# Side chains at the interface of a minibinder and a Tim44-like domain

The target is a Tim44-like domain-containing protein from Burkholderiales, and the sequence shown may be just one domain of it. Its binding site spans a helical patch rich in glutamate, the face of a sheet, and loops near both ends of the chain.

Target sequence: MSLNKAAPAPQAWGVPADFDTDAFLRHAKASFIRMQAAWDKGDVNDLREFTTPEVFAELKMQIQERGPNADYTDVVEIGAQLLGIETTATDYLASVQFSGQIRTAPNAPTEPLNEVWNMSKPLSGNGGWVLAGIQQIA

The binder has 69 residues and meets this site with two helices.

Starting sequence: GLSPRERARMRRLTANLKILIIFDEGAERHLREVLAAGDPDAEEEIEFLKQMVELLDRKIRRTLERLAQ

The two are predicted to dock like this:
């Protein structure tokens, strides 16, 4: 019996045949960590680079309200699962579930991480994947 | 009119709504295709897609409510 045709469909929908899911998920996890560091430090230039204009505008206002002190996030464990890909006229959209453990203060106990990021990449040009939206699983 | 802060919030919510609708329609389309194929081994995929459609529908409704405020 061949098992290669029984690949589990619950992993993701809409994934193009030549899409390198493993490379994408490695990039997505690195982006999560870099974005979290930029958020913690209030690094507006990095936030702008890794987000859509709509997400950036909201994050910038939250940084302005938070004030000058840096935040703290230590990503202790992170996994990522691709939920699906949709292709629009102009962009690829990917939905990624991040799970793991974080620490929000030095020496604090870990807290669970469970978030879905919607990321986008233009169909053409040299633009990379950026954060287009966050949704909580509940 | 709306303040600059309120405009930014409305743009973000509108952009988020568009993305949610795209994924909701995609998940619904894929669910219909899997159901039509009638594969007896697709039970887990069907359940996953149903849960995703329900989640996306709920998030769409919540986003619409926030836009109406």
């Amino acid at each position: 019996m061949s098992l290669n045709k029984a690949a589990p469909a619950p992993q993701a929908w809409g994934v193009p045949a030549d899409f390198d899911t493993d490379a994408f998920l490695r990039h997505a996890k690195a982006s999560f960590i870099r974005m979290q560091a930029a958020w913690d430090k209030g690094d507006v230039n990095d936030l702008r680079e890794f987000t859509t204009p709509e997400v950036f505008a909201e994050l910038k206002m939250q940084i302005q309200e938070r004030g000058p002190n840096a935040d703290y996030t230590d990503v202790v464990e992170i996994g990522a699962q691709l939920l699906g890909i949709e292709t629009t006229a102009t962009d690829y959209l990917a939905s990624v579930q991040f799970s793991g453990q974080i620490r929000t203060a030095p020496n604090a106990p870990t807290e669970p991480l469970n978030e879905v990021w919607n990321m986008s990449k233009p169909l053409s040009g040299n633009g990379g994947w950026v954060l287009a939206g966050i949704q909580q699983i509940a | 009119g709306l303040s600059p802060r309120e405009r930014a919030r409305m743009r973000r919510l509108t952009a988020n709504l568009k993305i949610l609708i795209i994924f909701d329609e995609g998940a619904e389309r894929h669910l219909r295709e899997v159901l039509a194929a009638g594969d007896p081994d697709a039970e887990e995929e069907i359940e996953f897609l149903k849960q995703m459609v329900e989640l996306l529908d709920r998030k769409i409704r919540r986003t619409l409510e926030r836009l109406a405020q």

All structures and outcomes here are computed predictions, so experiments might show something different. Each trial makes one change to the parent, the best design so far.

## Helix 2 and the target's N-terminal loop

What happens when E45Q turns an acid on binder helix 2 into an amide? The predicted effect is large and positive. The glutamate rests against target P10, whereas the glutamine lies against target Q11 and hydrogen bonds to its backbone. On helix 1, binder I19 gains contact with target L93, and binder F23 with target W13 and I85. An amide can donate a hydrogen bond where a carboxylate cannot, but these contacts do not establish what causes the gain. This variant becomes the parent.

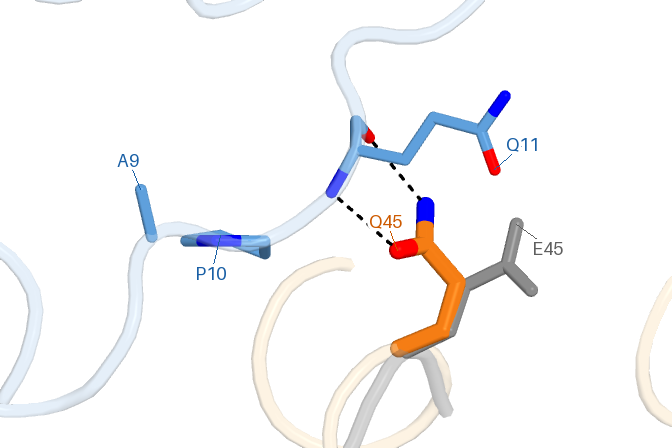
E45Q is shown beside target A9, P10 and Q11, with the old side chain in gray, the new one in orange and target residues in blue. In every panel, a dashed line is a polar contact in that particular model; the text follows the consensus of the predictions, so the two can differ.

What does L56F do by placing an aromatic ring farther along helix 2? It ranks better and is carried forward. The leucine has no steady partner, while the phenylalanine grazes target W13, S95 and N118. The ring may fill some spare room, though such light contact is a thin explanation.

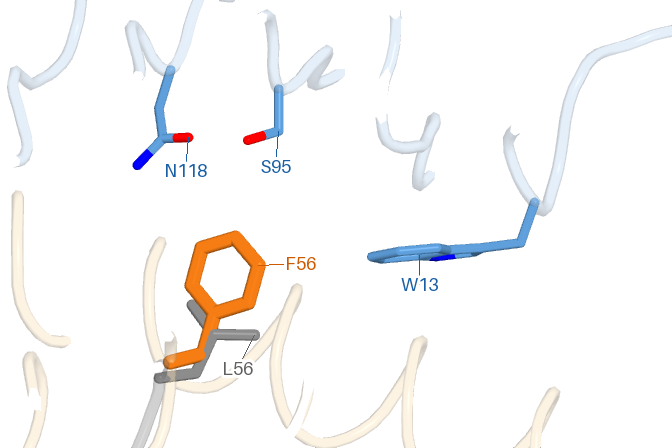
L56F is shown with target W13, S95 and N118.

## Around the sheet face

How does the design respond to R29Y on helix 1? The change is predicted to be tolerated, with no gain, so the parent stays. The arginine's salt bridge to target E86 disappears, and the tyrosine finds no lasting contact. That ion pair apparently contributes little.

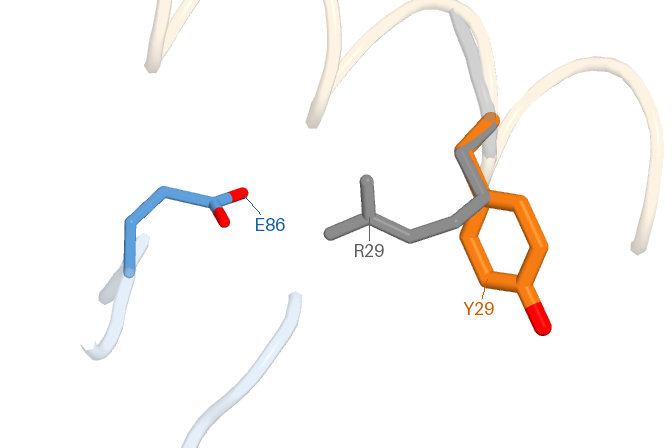
R29Y is shown with target E86.

What if F23D exchanges a ring on helix 1 for a short acid? This is predicted to be severely damaging. The phenylalanine sits among target W13, E86, L93, A94, S95 and N118, and with aspartate the binder cannot be placed reliably. Losing a broad nonpolar surface while bringing negative charge near target E86 is a plausible cause.

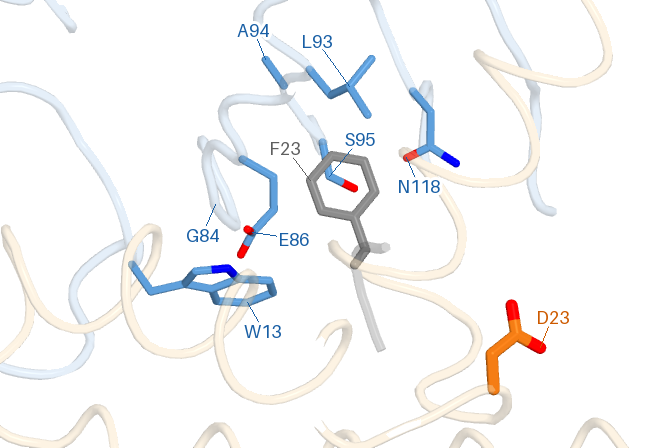
The F23D variant is laid onto the parent's pose, among target W13, G84, E86, L93, A94, S95 and N118.

How does I19E fare, one helical turn away? It is inferior by the score. The isoleucine touches target L93, N118 and A132, but the glutamate keeps only A132. A carboxylate is costly to remove from water, which probably makes it a poor match for this partly nonpolar patch.

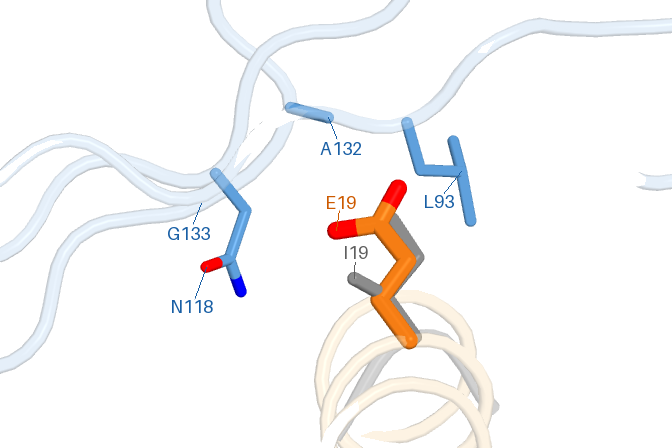
I19E is shown with target L93, N118, A132 and G133.

What comes of E44Y, across on helix 2? The predicted effect is neutral, and the parent is retained. The glutamate only brushes target A9 and P10, and the tyrosine settles against nothing. Binder I19 also loses its contact with target A132, at no evident cost.

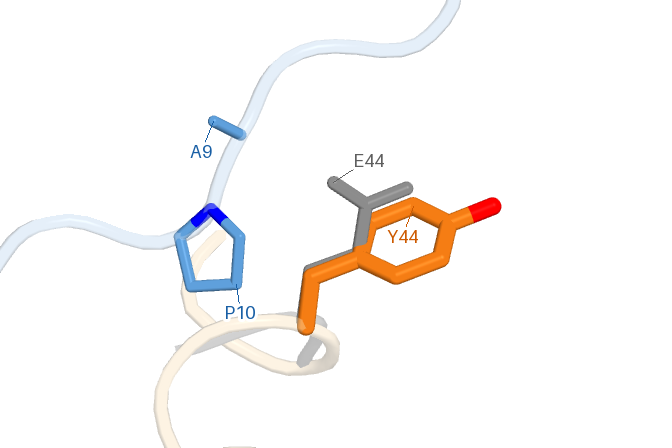
E44Y is shown with target A9 and P10.

What about I19V, which shortens that helix 1 side chain by one carbon? The variant ranks worse. Valine stays against target N118 but no longer reaches L93 or A132, and binder R5 loses contact with target M61. Together with the glutamate result, this suggests that position 19 needs both nonpolar character and sufficient reach.

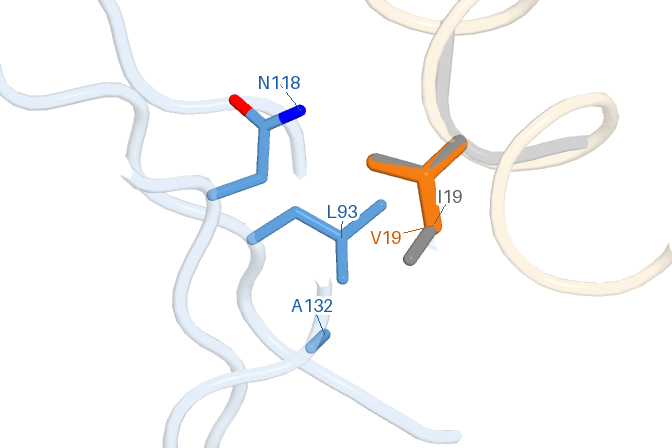
I19V is shown with target L93, N118 and A132.

## Along helix 1

Where does A15R, a long cation in place of a methyl group, leave the design? Its predicted effect is negative. The alanine sits against target E54, while the arginine forms a salt bridge with target E58 and a hydrogen bond to the backbone of target A132. Binder N16 gains contact with target Q135, but binder R5, R9 and R12 lose their packing against target M61, E58 and V55, respectively. The new polar bonds seem to come at the expense of the neighboring fit.

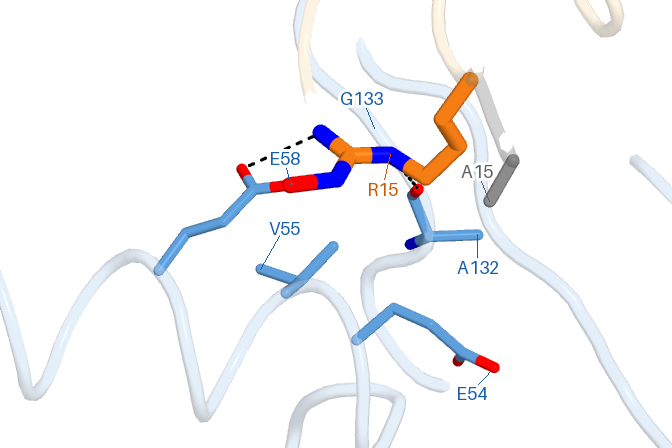
A15R is shown with target E54, V55, E58, A132 and G133.

What follows when G26M gives a glycine a side chain? The design ranks far worse. The glycine lies just within reach of target W13 and E86, and the methionine variant has no dependable predicted placement. The helix probably passes too close to the target here to admit a long side chain.

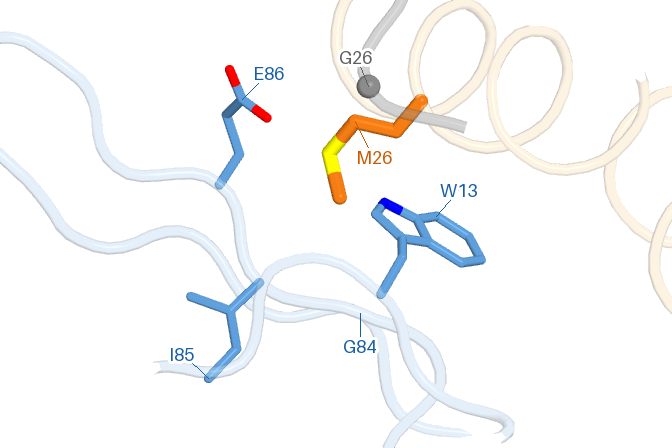
G26M is shown with target W13, G84, I85 and E86.

And if R12F trades a charge for an aromatic ring? This is predicted to be advantageous, and the variant becomes the parent. The arginine lies against target V55 and E58, forming a salt bridge with the latter. Phenylalanine gives up the bridge, keeps both neighbors and adds target I134 and I137, so better nonpolar packing is a likely reason.

Other contacts rearrange as well. Binder R5 now pairs with target E58, and binder N16 moves its hydrogen bond from target Q135 to the backbone of I134. Binder K59 exchanges a hydrogen bond to the backbone of target Q136 for contact with V116.

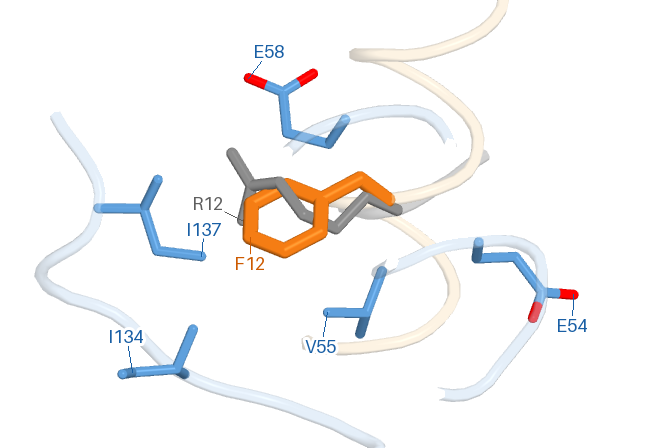
R12F is shown with target E54, V55, E58, I134 and I137.

What does P4M do near the start of helix 1? It ranks about level with the parent and is not kept. Proline and methionine both merely skim target M61, as one might expect at the rim of an interface.

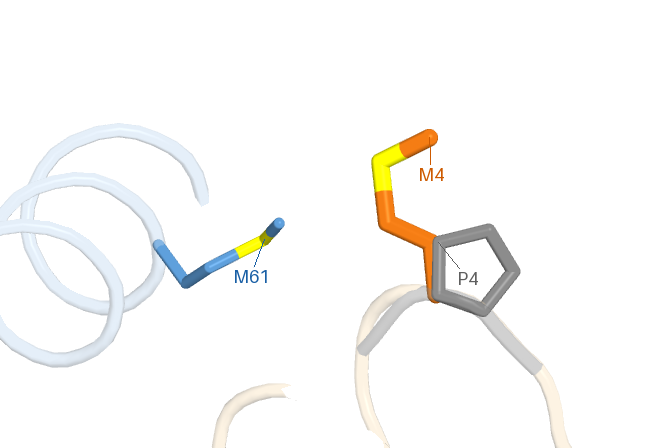
P4M is shown with target M61.

How does F12K, with its flexible, charged side chain, compare? It is inferior by the score. Lysine contacts target E54, V55 and E58 but misses I134 and I137, which the ring reaches. Binder N16 and K59 return to their earlier hydrogen bonds, binder A8 gains target A57, and binder F23 loses target I85. Since arginine and lysine both trail phenylalanine, covering the isoleucines appears to matter more than matching the nearby acids.

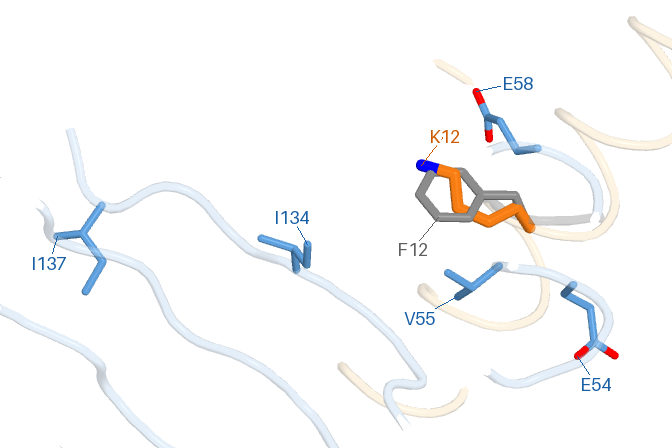
F12K is shown with target E54, V55, E58, I134 and I137.

## Both helices around target W13 and its loop

What is the effect of A27W, which puts the largest side chain on helix 1? The predicted effect is strongly negative. Alanine touches target W13, and tryptophan adds L83, but the whole binder shifts. Binder F12 and N16 lose their contacts with target I134, and binder R5 loses its bridge to target E58. New contacts from binder R9 to target M61 and from binder N16 to target Q135 apparently do not compensate. The indole may be prying the helix out of position.

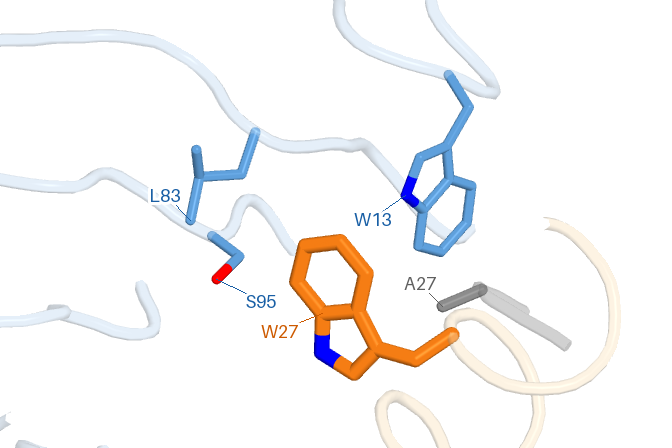
A27W is shown with target W13, L83 and S95.

Does trimming a helix 2 side chain with E44A make a difference? The change is predicted to be tolerated, without displacing the parent. Here the glutamate leans on target A7, while alanine makes only glancing contact with target P8 and P10. With tyrosine also neutral, position 44 looks permissive.

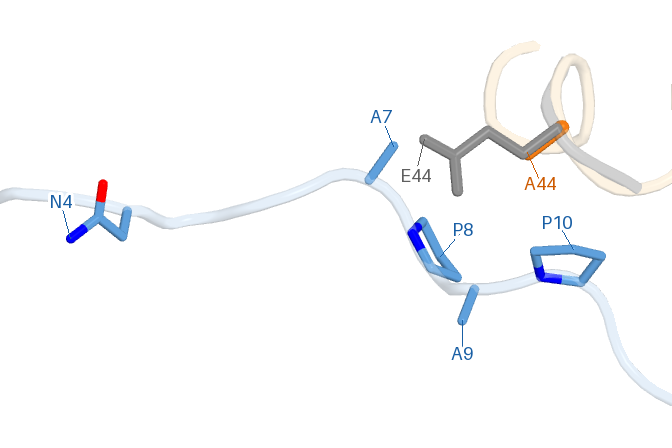
E44A is shown with target N4, A7, P8, A9 and P10.

What if H30Y swaps one ring for another on helix 1? The ranking hardly moves, and the histidine stays. Both rings lie against target W13, and tyrosine also reaches G14. Either seems adequate for covering this side of the tryptophan.

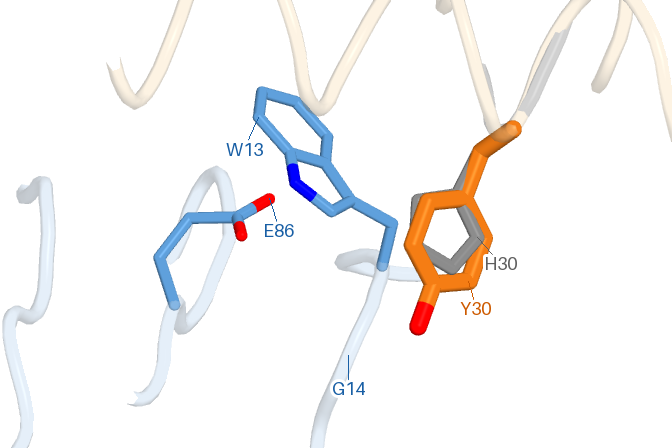
H30Y is shown with target W13, G14 and E86.

How does a positive charge on helix 2 fare in Q45R? The predicted effect is neutral, so the glutamine is kept. Arginine has no stable partner, giving up both the packing against target Q11 and the hydrogen bond to its backbone. Those contacts appear dispensable in this parent.

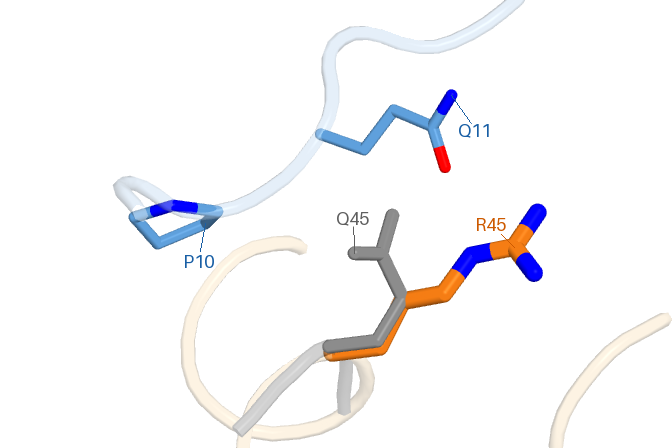
Q45R is shown with target P10 and Q11.

What happens when M52F replaces a flexible side chain on helix 2 with a rigid one? The variant is far inferior by the score. Both residues contact target W13 and L83, so the local partners do not explain the drop. Elsewhere, binder F12, K59 and T63 lose interactions with target I134, V116 and Q135, while binder L55, F56 and K59 gain them with target I137, W13 and Q136. Perhaps methionine bends into a space that the ring can occupy only by disturbing the wider fit.

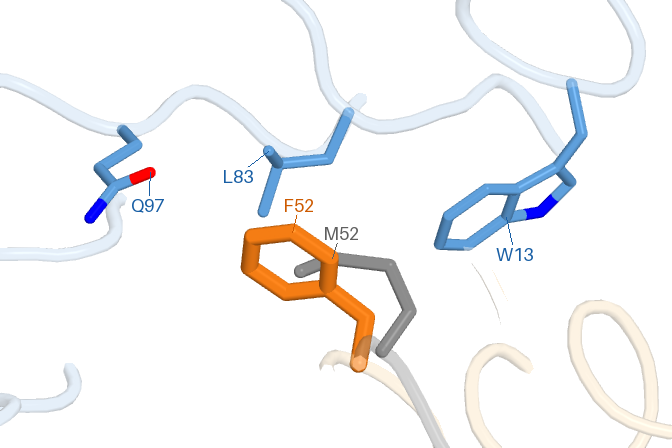
M52F is shown with target W13, L83 and Q97.

What does Q45E do by restoring the starting residue? It ranks about the same, and the parent stands. Glutamate loses the contacts with target Q11, and binder T63 loses its hydrogen bond to target Q135. This casts doubt on how much glutamine itself matters, despite the large gain from E45Q. The intervening changes may have made it less important, but the contacts do not resolve the discrepancy.

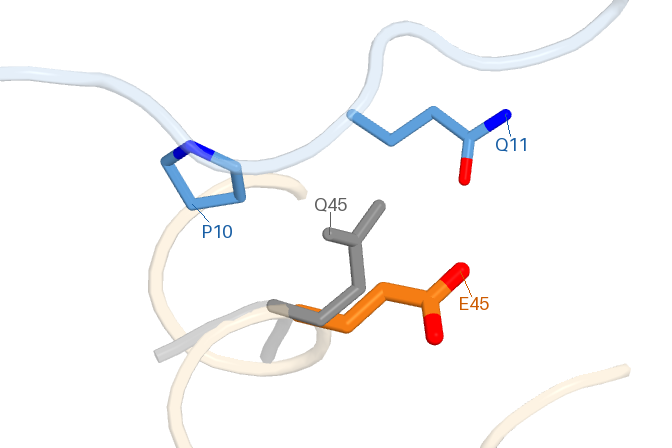
Q45E is shown with target P10 and Q11.

## The whole interface

The best design is R12F+E45Q+L56F. It ranks far better than the start, and its interface is predicted with confidence.

Final sequence: GLSPRERARMRFLTANLKILIIFDEGAERHLREVLAAGDPDAEEQIEFLKQMVELFDRKIRRTLERLAQ

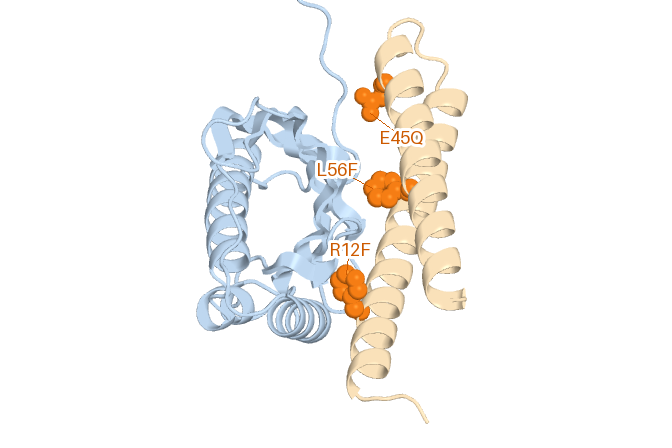
The final complex is shown with the target in pale blue, the binder in pale orange and the side chains that differ from the start as orange spheres.

So what does this target want from a binder? The predictions favor a nonpolar ridge along helix 1: phenylalanine at 12 reaching target I134 and I137, isoleucine at 19 against the sheet, and phenylalanine at 23 between the sheet and target W13. On helix 2 they favor flexible methionine at 52 beside target W13 and L83, and phenylalanine over leucine at 56. Glutamine at 45 is a reasonable choice, though its benefit is inconsistent.

Binder positions 4, 29, 30 and 44 accept the alternatives tried. Elsewhere, the predictions favor keeping positions 15, 26 and 27 small, and avoiding acids at 19 and 23, cations at 12, a shorter side chain at 19 and a phenyl ring at 52.